# Designing a nanobody against a deazaflavin-dependent oxidoreductase, one candidate at a time

The target is a nitroreductase family deazaflavin-dependent oxidoreductase from Actinomycetes, possibly one domain of a longer protein. The binder is a nanobody, a single antibody domain that usually grips its target with three loops: CDR1, CDR2 and CDR3.

Target sequence: MRGPIQNALRVFTRTMRPVALRSAGKEGSGTSVVRHVGRRSGRTYETPVIAARHDDQFLIALPYGERTDWLKNVLGKGSAAIVASGHTYEVDQPEVIPMAEATAYFRPREQRMHRQFHVETALRVRQQPEAHP

Starting binder sequence: QVQLVESGGGLVQAGGSLRLSCAASGFTSFIDVVAWYRQAPGKEREWVAAILDIYDLPRYADSVKGRFTISRDNAKNTVYLQMNSLKPEDTAVYYCNVDDLTSDDDDDRYWGQGTQVTVSA

Backbone model:
């Protein structure tokens, strides 16, 4: 039986077209990537997400709520990386907040998606100070 | 260019089933939301179901929950709407809609031409 981590990896690798995988997180892309470490495997995984940036924070919609493996990995480790607009950001201080506190930072089409999918929460993370080499 | 082609409509008796297909071509990036809408004569177009592609997360209008199932086959770049226990009030033209979040243009949404579903009593 496939586990939650294997299902998350399968969804990421099986459902994304090759071009879409290459474009996620790049400059001009509307999709960002969360790079996170598996709680059990210790492996690094990449999960495409819809994120907004505000100052030193990223706000990531949680359409599945708090059950997903990628979110559990980020919350459990307390850190992750976000690939957005061609840059990689080391982030920490993950906190699940109500979407009502985050919605204004998203683009109108993303706000429509949040309403359509009844997205009630977002993950907030903070960009770490400039990382060492 | 992006093209969406709906198929699978037709005439069916109440209680019957149909499966609609939305075949997408011309996409070079990640597809975020695929939705089905319907429009009955003299009515406004209404949302029926949607799937958030990156998470394989379906959502349904209350009027179709438990009867309709949205699914996809990424290998064929096709989204399906399985419609069971059809009722006369499901009669409408069904449209596929794609919202491509990789685009910077907020109006960059794509629609198909529609497929007629007619449910007779």

Residues are numbered sequentially along each chain, not by an antibody scheme. The site on the target mixes two characters. Helix residues such as V19, A20, M113 and F117, strand residues P48 and I50, and loop residue P63 offer greasy surface. R17, R107, R109 and R112 add positive charge, and the loop from G28 to T31 is small and partly polar.

Every structure and every outcome here is computed by a prediction model; no assay has measured any of it. Each candidate carries one or more mutations and is compared with the template, the best design so far. It becomes the new template only if its predicted binding is better.

## F30N, D99G, R109E

Problem: What consequence do F30N in CDR1 and D99G and R109E in CDR3 have for the predicted binding of the nanobody?

Solution: Predicted binding becomes weaker, so the starting design stays the template. The model finds no dependable placement for either version, so there are no contacts to explain the drop. The mutations arrive together, and none can be singled out.

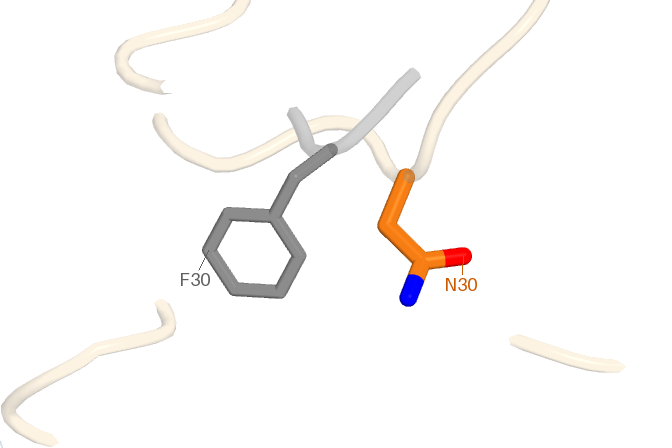
F30N, with the old side chain in gray and the new one in orange; no target residue, which would be blue, is close enough to be drawn. In every panel, a dashed line is a polar contact in that particular model; only those that persist from model to model count as bonds in the text.

## S29F, L57P

Problem: S29F in CDR1 and L57P in CDR2: keep or toss, going by predicted binding?

Solution: Toss; the model expects weaker binding, and the template is unchanged. Again neither version has a trustworthy pose. Proline stiffens a backbone, which may disturb CDR2, but no contact confirms this, and S29F could equally be responsible.

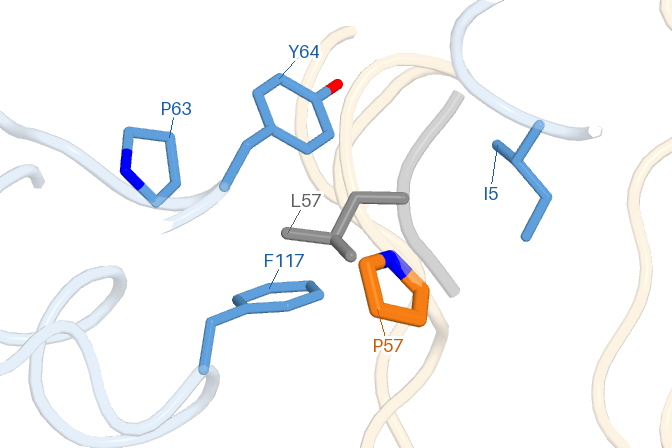
L57P in CDR2, drawn with target residues I5, P63, Y64 and F117.

## I31N, D108L

Problem: Do I31N in CDR1 and D108L in CDR3 do anything to predicted binding at all?

Solution: Yes, they strengthen it, and this candidate becomes the template. The starting design shows no reliable contacts, but now the binder's N31 hydrogen-bonds to the target's T31 and rests against it. L108 contributes through its backbone, which hydrogen-bonds to the target's R109. Asparagine's polar side chain plausibly suits threonine better than isoleucine does, though the two mutations are not separated.

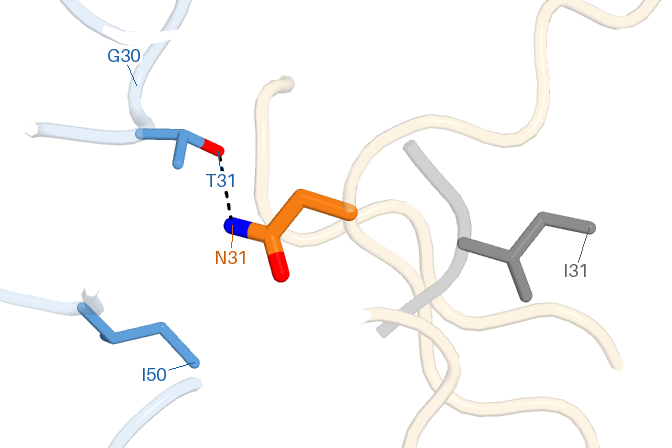
I31N in CDR1, drawn with target residues G30, T31 and I50.

## Y55L, D56R, R109E

Problem: I'd welcome your opinion: do Y55L and D56R in CDR2, with R109E in CDR3, push predicted affinity up or down?

Solution: Down, so the template stays. In the template, Y55 hydrogen-bonds through its side chain to the backbone of P48, leans on P63 and Y64, and makes a backbone hydrogen bond to Y64. D56 also reaches Y64 through its backbone, while the binder's R109 sits near the target's R112, two positive charges together. The candidate has no reliable pose. Losing tyrosine's polar group may contribute, but the three changes cannot be untangled.

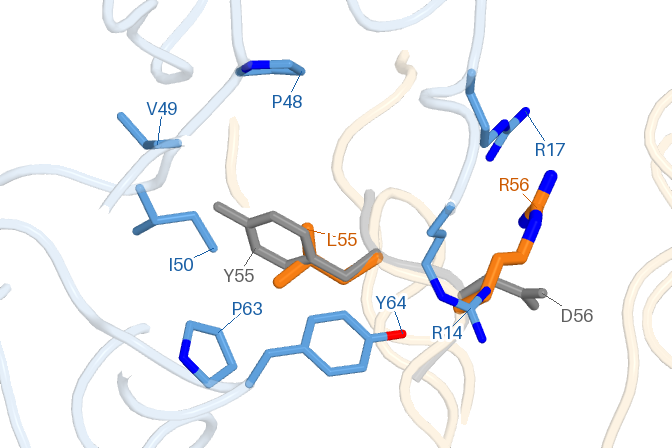
Y55L and D56R, with the variant laid onto the earlier design's pose and target residues R14, R17, P48, V49, I50, P63 and Y64 drawn.

## D56R, P58T, T102A

Problem: What consequence do D56R and P58T in CDR2 and T102A in CDR3 have for predicted binding?

Solution: Essentially none; predicted binding is about the same, and the template is kept. R56 retains the hydrogen bond to Y64, plausibly because the backbone makes it, not the side chain. T58 gains a glancing contact with F117, while A102 keeps only a slight touch on G30, where T102 also brushed G28 and S29. The pose shifts too: the binder's R59 trades a hydrogen bond to the backbone of F117 for contacts with H118, while F30 loses V19 and Y55 loses Y64 as packing partners.

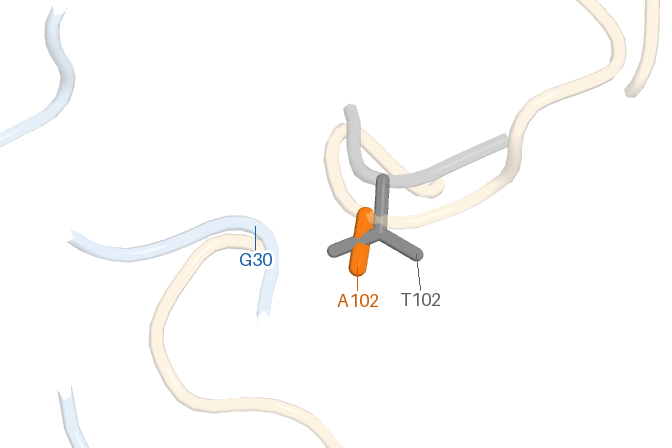
T102A in CDR3, with the old binder laid onto the new pose and target residue G30 drawn.

## F30N, N31V, D99G

Problem: F30N and N31V in CDR1, D99G in CDR3: keep or toss, by predicted binding?

Solution: Toss; predicted binding is far worse, and the template stands. There, F30 nestles against V19 and A20, N31 bonds to the target's T31, and D99 forms salt bridges with the target's R109 and R112. No reliable pose remains. One likely factor is F30N, which puts a polar side chain where a greasy aromatic one met greasy neighbors, but the other two changes may matter as much.

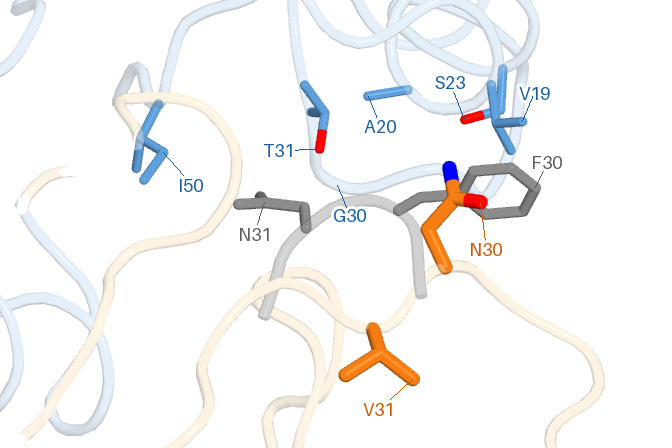
F30N and N31V, with the variant laid onto the earlier design's pose and target residues V19, A20, S23, G30, T31 and I50 drawn.

## F30Y, L52S, L101F

Problem: Do F30Y in CDR1, L52S in CDR2 and L101F in CDR3 do anything to predicted binding?

Solution: Yes, they weaken it, and the template remains. Before the change, F30 packs against V19 and A20, L52 against P63, M113 and F117, and L101 against the target's R109. The candidate's pose is too uncertain to read. L52S is a plausible culprit, since small, polar serine cannot fill leucine's greasy role, but the trio is tested only together.

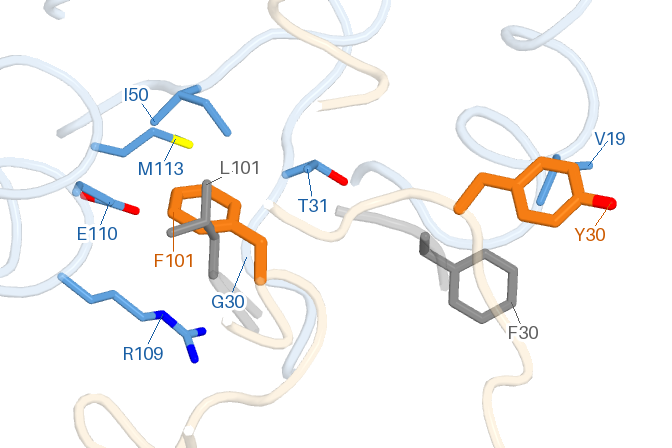
L101F and F30Y, drawn with target residues V19, G30, T31, I50, R109, E110 and M113.

## N31V, Y55L, D56R

Problem: Do N31V in CDR1 and Y55L and D56R in CDR2 move predicted affinity up or down, in your opinion?

Solution: Down, and by a lot; the template holds. N31's hydrogen bond to T31 and Y55's contacts with P48, P63 and Y64 are no longer seen in any dependable pose, nor is D56's backbone bond to Y64. Valine cannot replace asparagine's side-chain hydrogen bond, which may be part of the loss. Y55L and D56R also appeared together in an earlier weaker candidate, yet D56R was tolerated without Y55L.

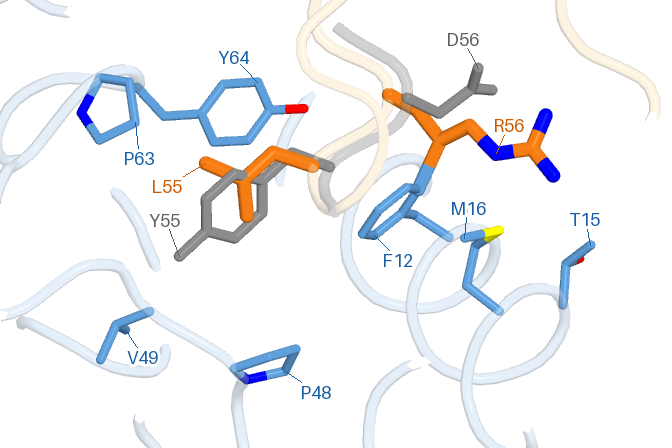
Y55L and D56R, drawn with target residues F12, T15, M16, P48, V49, P63 and Y64.

## N31A, Y55L, P58T

Problem: What consequence do N31A in CDR1 and Y55L and P58T in CDR2 have for predicted binding?

Solution: Predicted binding becomes far stronger, and this candidate is the new template. A31 gives up the hydrogen bond to T31 and settles against G30. L55 exchanges tyrosine's contacts for packing on P48 and I50, a greasy pairing that probably suits leucine. T58 only grazes F117. Elsewhere, R59 now hydrogen-bonds to the backbone of Q116 instead of F117 and packs against H118, F30 loses V19, and the binder's R72 no longer crowds the like-charged R17. Credit belongs to the set, not to one mutation.

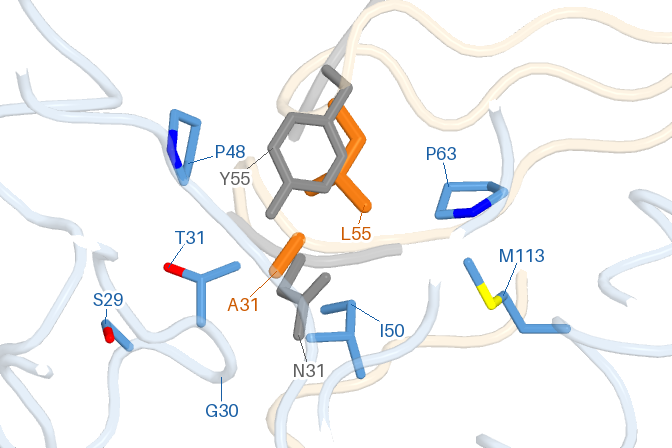
Y55L and N31A, with the old binder laid onto the new pose and target residues S29, G30, T31, P48, I50, P63 and M113 drawn.

## D56R, D99F, R109E

Problem: D56R in CDR2, D99F and R109E in CDR3: keep or toss, by predicted binding?

Solution: Either; predicted binding is about the same, so the template is kept. R56 loses D56's salt bridge with R14 and its packing on R17, but keeps the backbone bond to Y64. F99 replaces salt bridges to the target's R109 and R112 with packing on both. E109 turns a clash of like charges with R112 into a salt bridge. N97 gains a hydrogen bond to R112 and L101 gains packing on M113, while A31 loses G30. Charge gained at 109 and lost at 56 may roughly cancel.

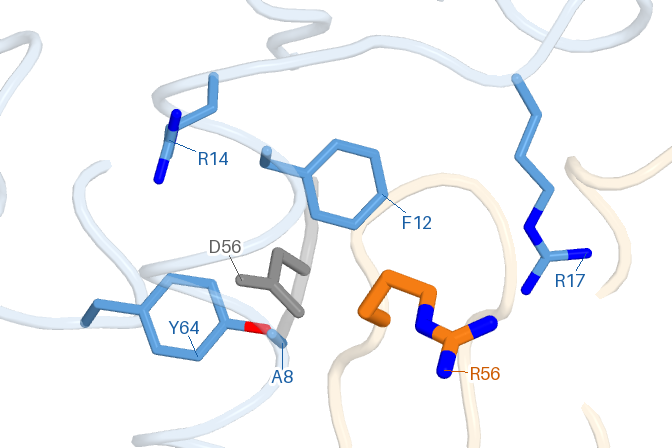
D56R in CDR2, drawn with target residues A8, F12, R14, R17 and Y64.

## A31S, D56G, D99F

Problem: Do A31S in CDR1, D56G in CDR2 and D99F in CDR3 do anything to predicted binding?

Solution: Yes, they weaken it greatly, and the template stays. A31's packing on G30, D56's contacts with R14, R17 and Y64, and D99's salt bridges all vanish with the reliable pose. D99F was tolerated in the previous set, so D56G draws some suspicion: glycine has no side chain to offer. A31S remains untested alone.

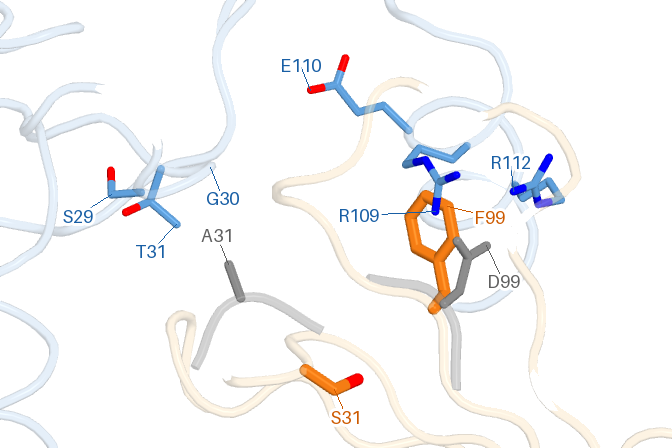
D99F and A31S, with the variant laid onto the earlier design's pose and target residues S29, G30, T31, R109, E110 and R112 drawn.

## L52E, D56Q, L108E

Problem: Would you say L52E and D56Q in CDR2, with L108E in CDR3, push predicted affinity up or down?

Solution: Down, sharply; the template is unchanged. L52 sits on M113 and F117, D56 pairs with R14, and L108 lightly touches the target's R109. None of this survives in a dependable pose. Placing glutamate's charge against M113 and F117 is a likely problem, although D56Q and L108E could add to it.

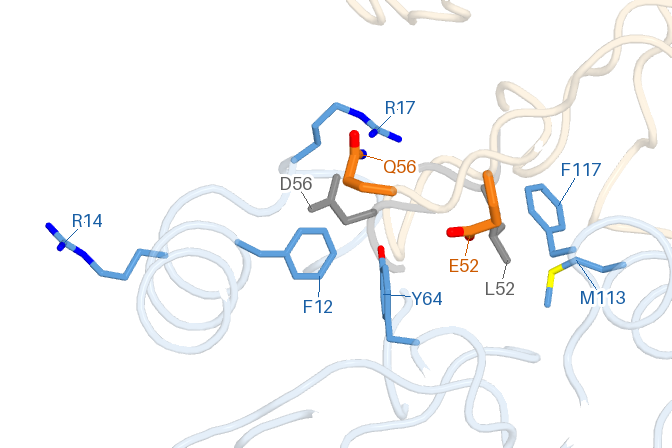
D56Q and L52E, drawn with target residues F12, R14, R17, Y64, M113 and F117.

## D56G, D99G, R109D

Problem: What consequence do D56G in CDR2 and D99G and R109D in CDR3 have for predicted binding?

Solution: Predicted binding becomes far weaker, and the template survives. D56 and D99 both make salt bridges to target arginines, while the binder's R109 packs on R112 despite the like charge. The new pose cannot be trusted. Glycine at 99 supplies neither aspartate's charge nor phenylalanine's bulk, which may hurt, but the blame is shared.

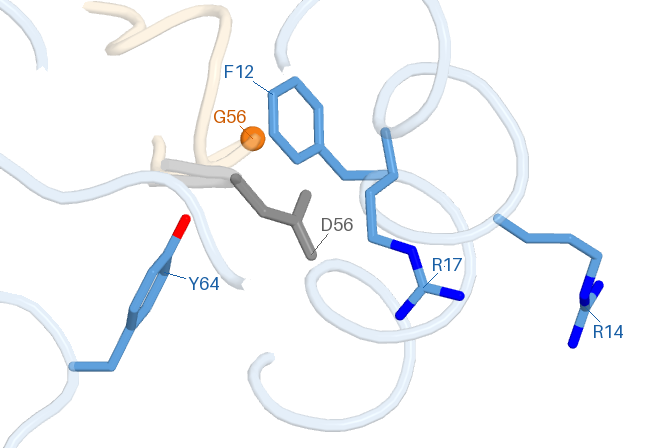
D56G in CDR2, drawn with target residues F12, R14, R17 and Y64.

## D53E, I54V, L55R

Problem: D53E, I54V and L55R, all in CDR2: keep or toss, by predicted binding?

Solution: Toss; predicted binding is far worse, and the template stays. D53 just reaches T13 and R17, I54 packs against A20, T31 and P48, and L55 covers P48 and I50. These contacts disappear with the confident pose. L55R probably matters, since it sets a charge on a greasy patch, though the other mutations are not cleared.

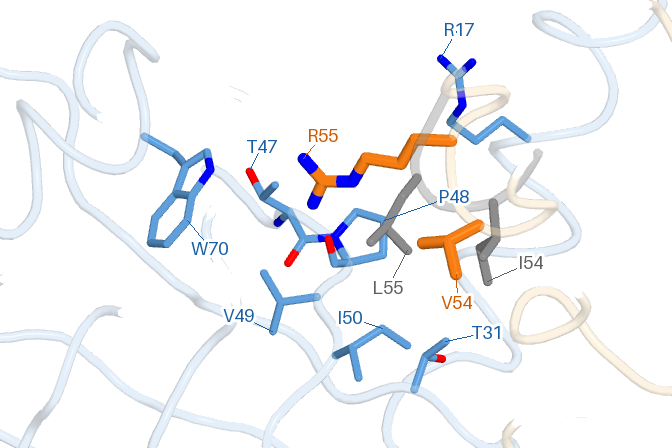
L55R and I54V, with the variant laid onto the earlier design's pose and target residues R17, T31, T47, P48, V49, I50 and W70 drawn.

## D99F, T102A, R109E

Problem: Do D99F, T102A and R109E, all in CDR3, do anything to predicted binding?

Solution: Yes, they strengthen it, and the candidate becomes the template. F99 packs on the target's R109, R112 and M113 in place of D99's salt bridges. A102 keeps S29 but loses G30. E109 forms a salt bridge with R112, where arginine had faced arginine; that charge reversal is a plausible source of the gain. N97 also hydrogen-bonds to R112, F30 regains V19, and D53 gains a backbone bond to R17, while D106 loses its backbone bond to R112.

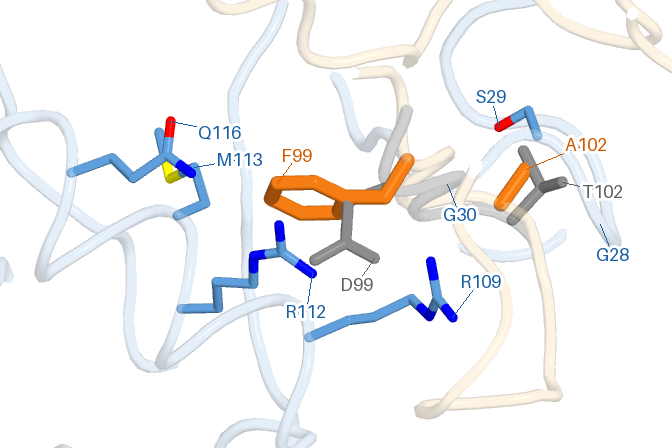
D99F and T102A, drawn with target residues G28, S29, G30, R109, R112, M113 and Q116.

## The final design

This last candidate is the best overall, with predicted binding far better than the start's and a confidently modelled interface.

Final binder sequence: QVQLVESGGGLVQAGGSLRLSCAASGFTSFADVVAWYRQAPGKEREWVAAILDILDLTRYADSVKGRFTISRDNAKNTVYLQMNSLKPEDTAVYYCNVFDLASDDDDLEYWGQGTQVTVSA

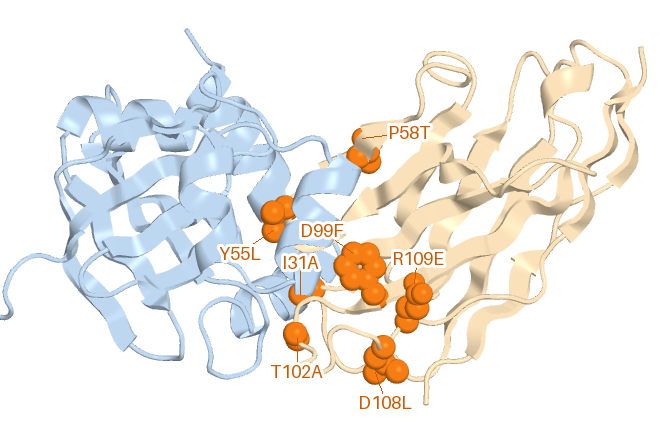
The whole final complex, with the target in pale blue, the binder in pale orange, and the side chains that differ from the start as orange spheres.

## What this target wants from a binder

The predictions favor a greasy core in CDR2: L52 on M113 and F117, I54 on A20, T31 and P48, and L55 on P48 and I50. Polar or charged replacements at 52 and 55 appear only in weaker candidates, always with other mutations. Y55L itself depends on company: it falls twice beside D56R and succeeds without it. At 56, the backbone bond to Y64 persists in the final model; arginine is tolerated in some sets, while glycine and glutamine occur only in far weaker ones.

In CDR1, an aromatic F30 against V19 and A20 looks worth keeping, and a small A31 fits the best designs. In CDR3, the target's arginines favor E109 for charge and F99 for packing. E109 also appears in weaker sets, so it is no guarantee, and glycine at 99 is best avoided. L101 packs on I50, E110 and M113, and D106 forms a salt bridge with the target's R109.

In short, the predictions favor greasy side chains over the greasy patch, negative charge near the arginines, and no charge buried against M113, F117, P48 or I50.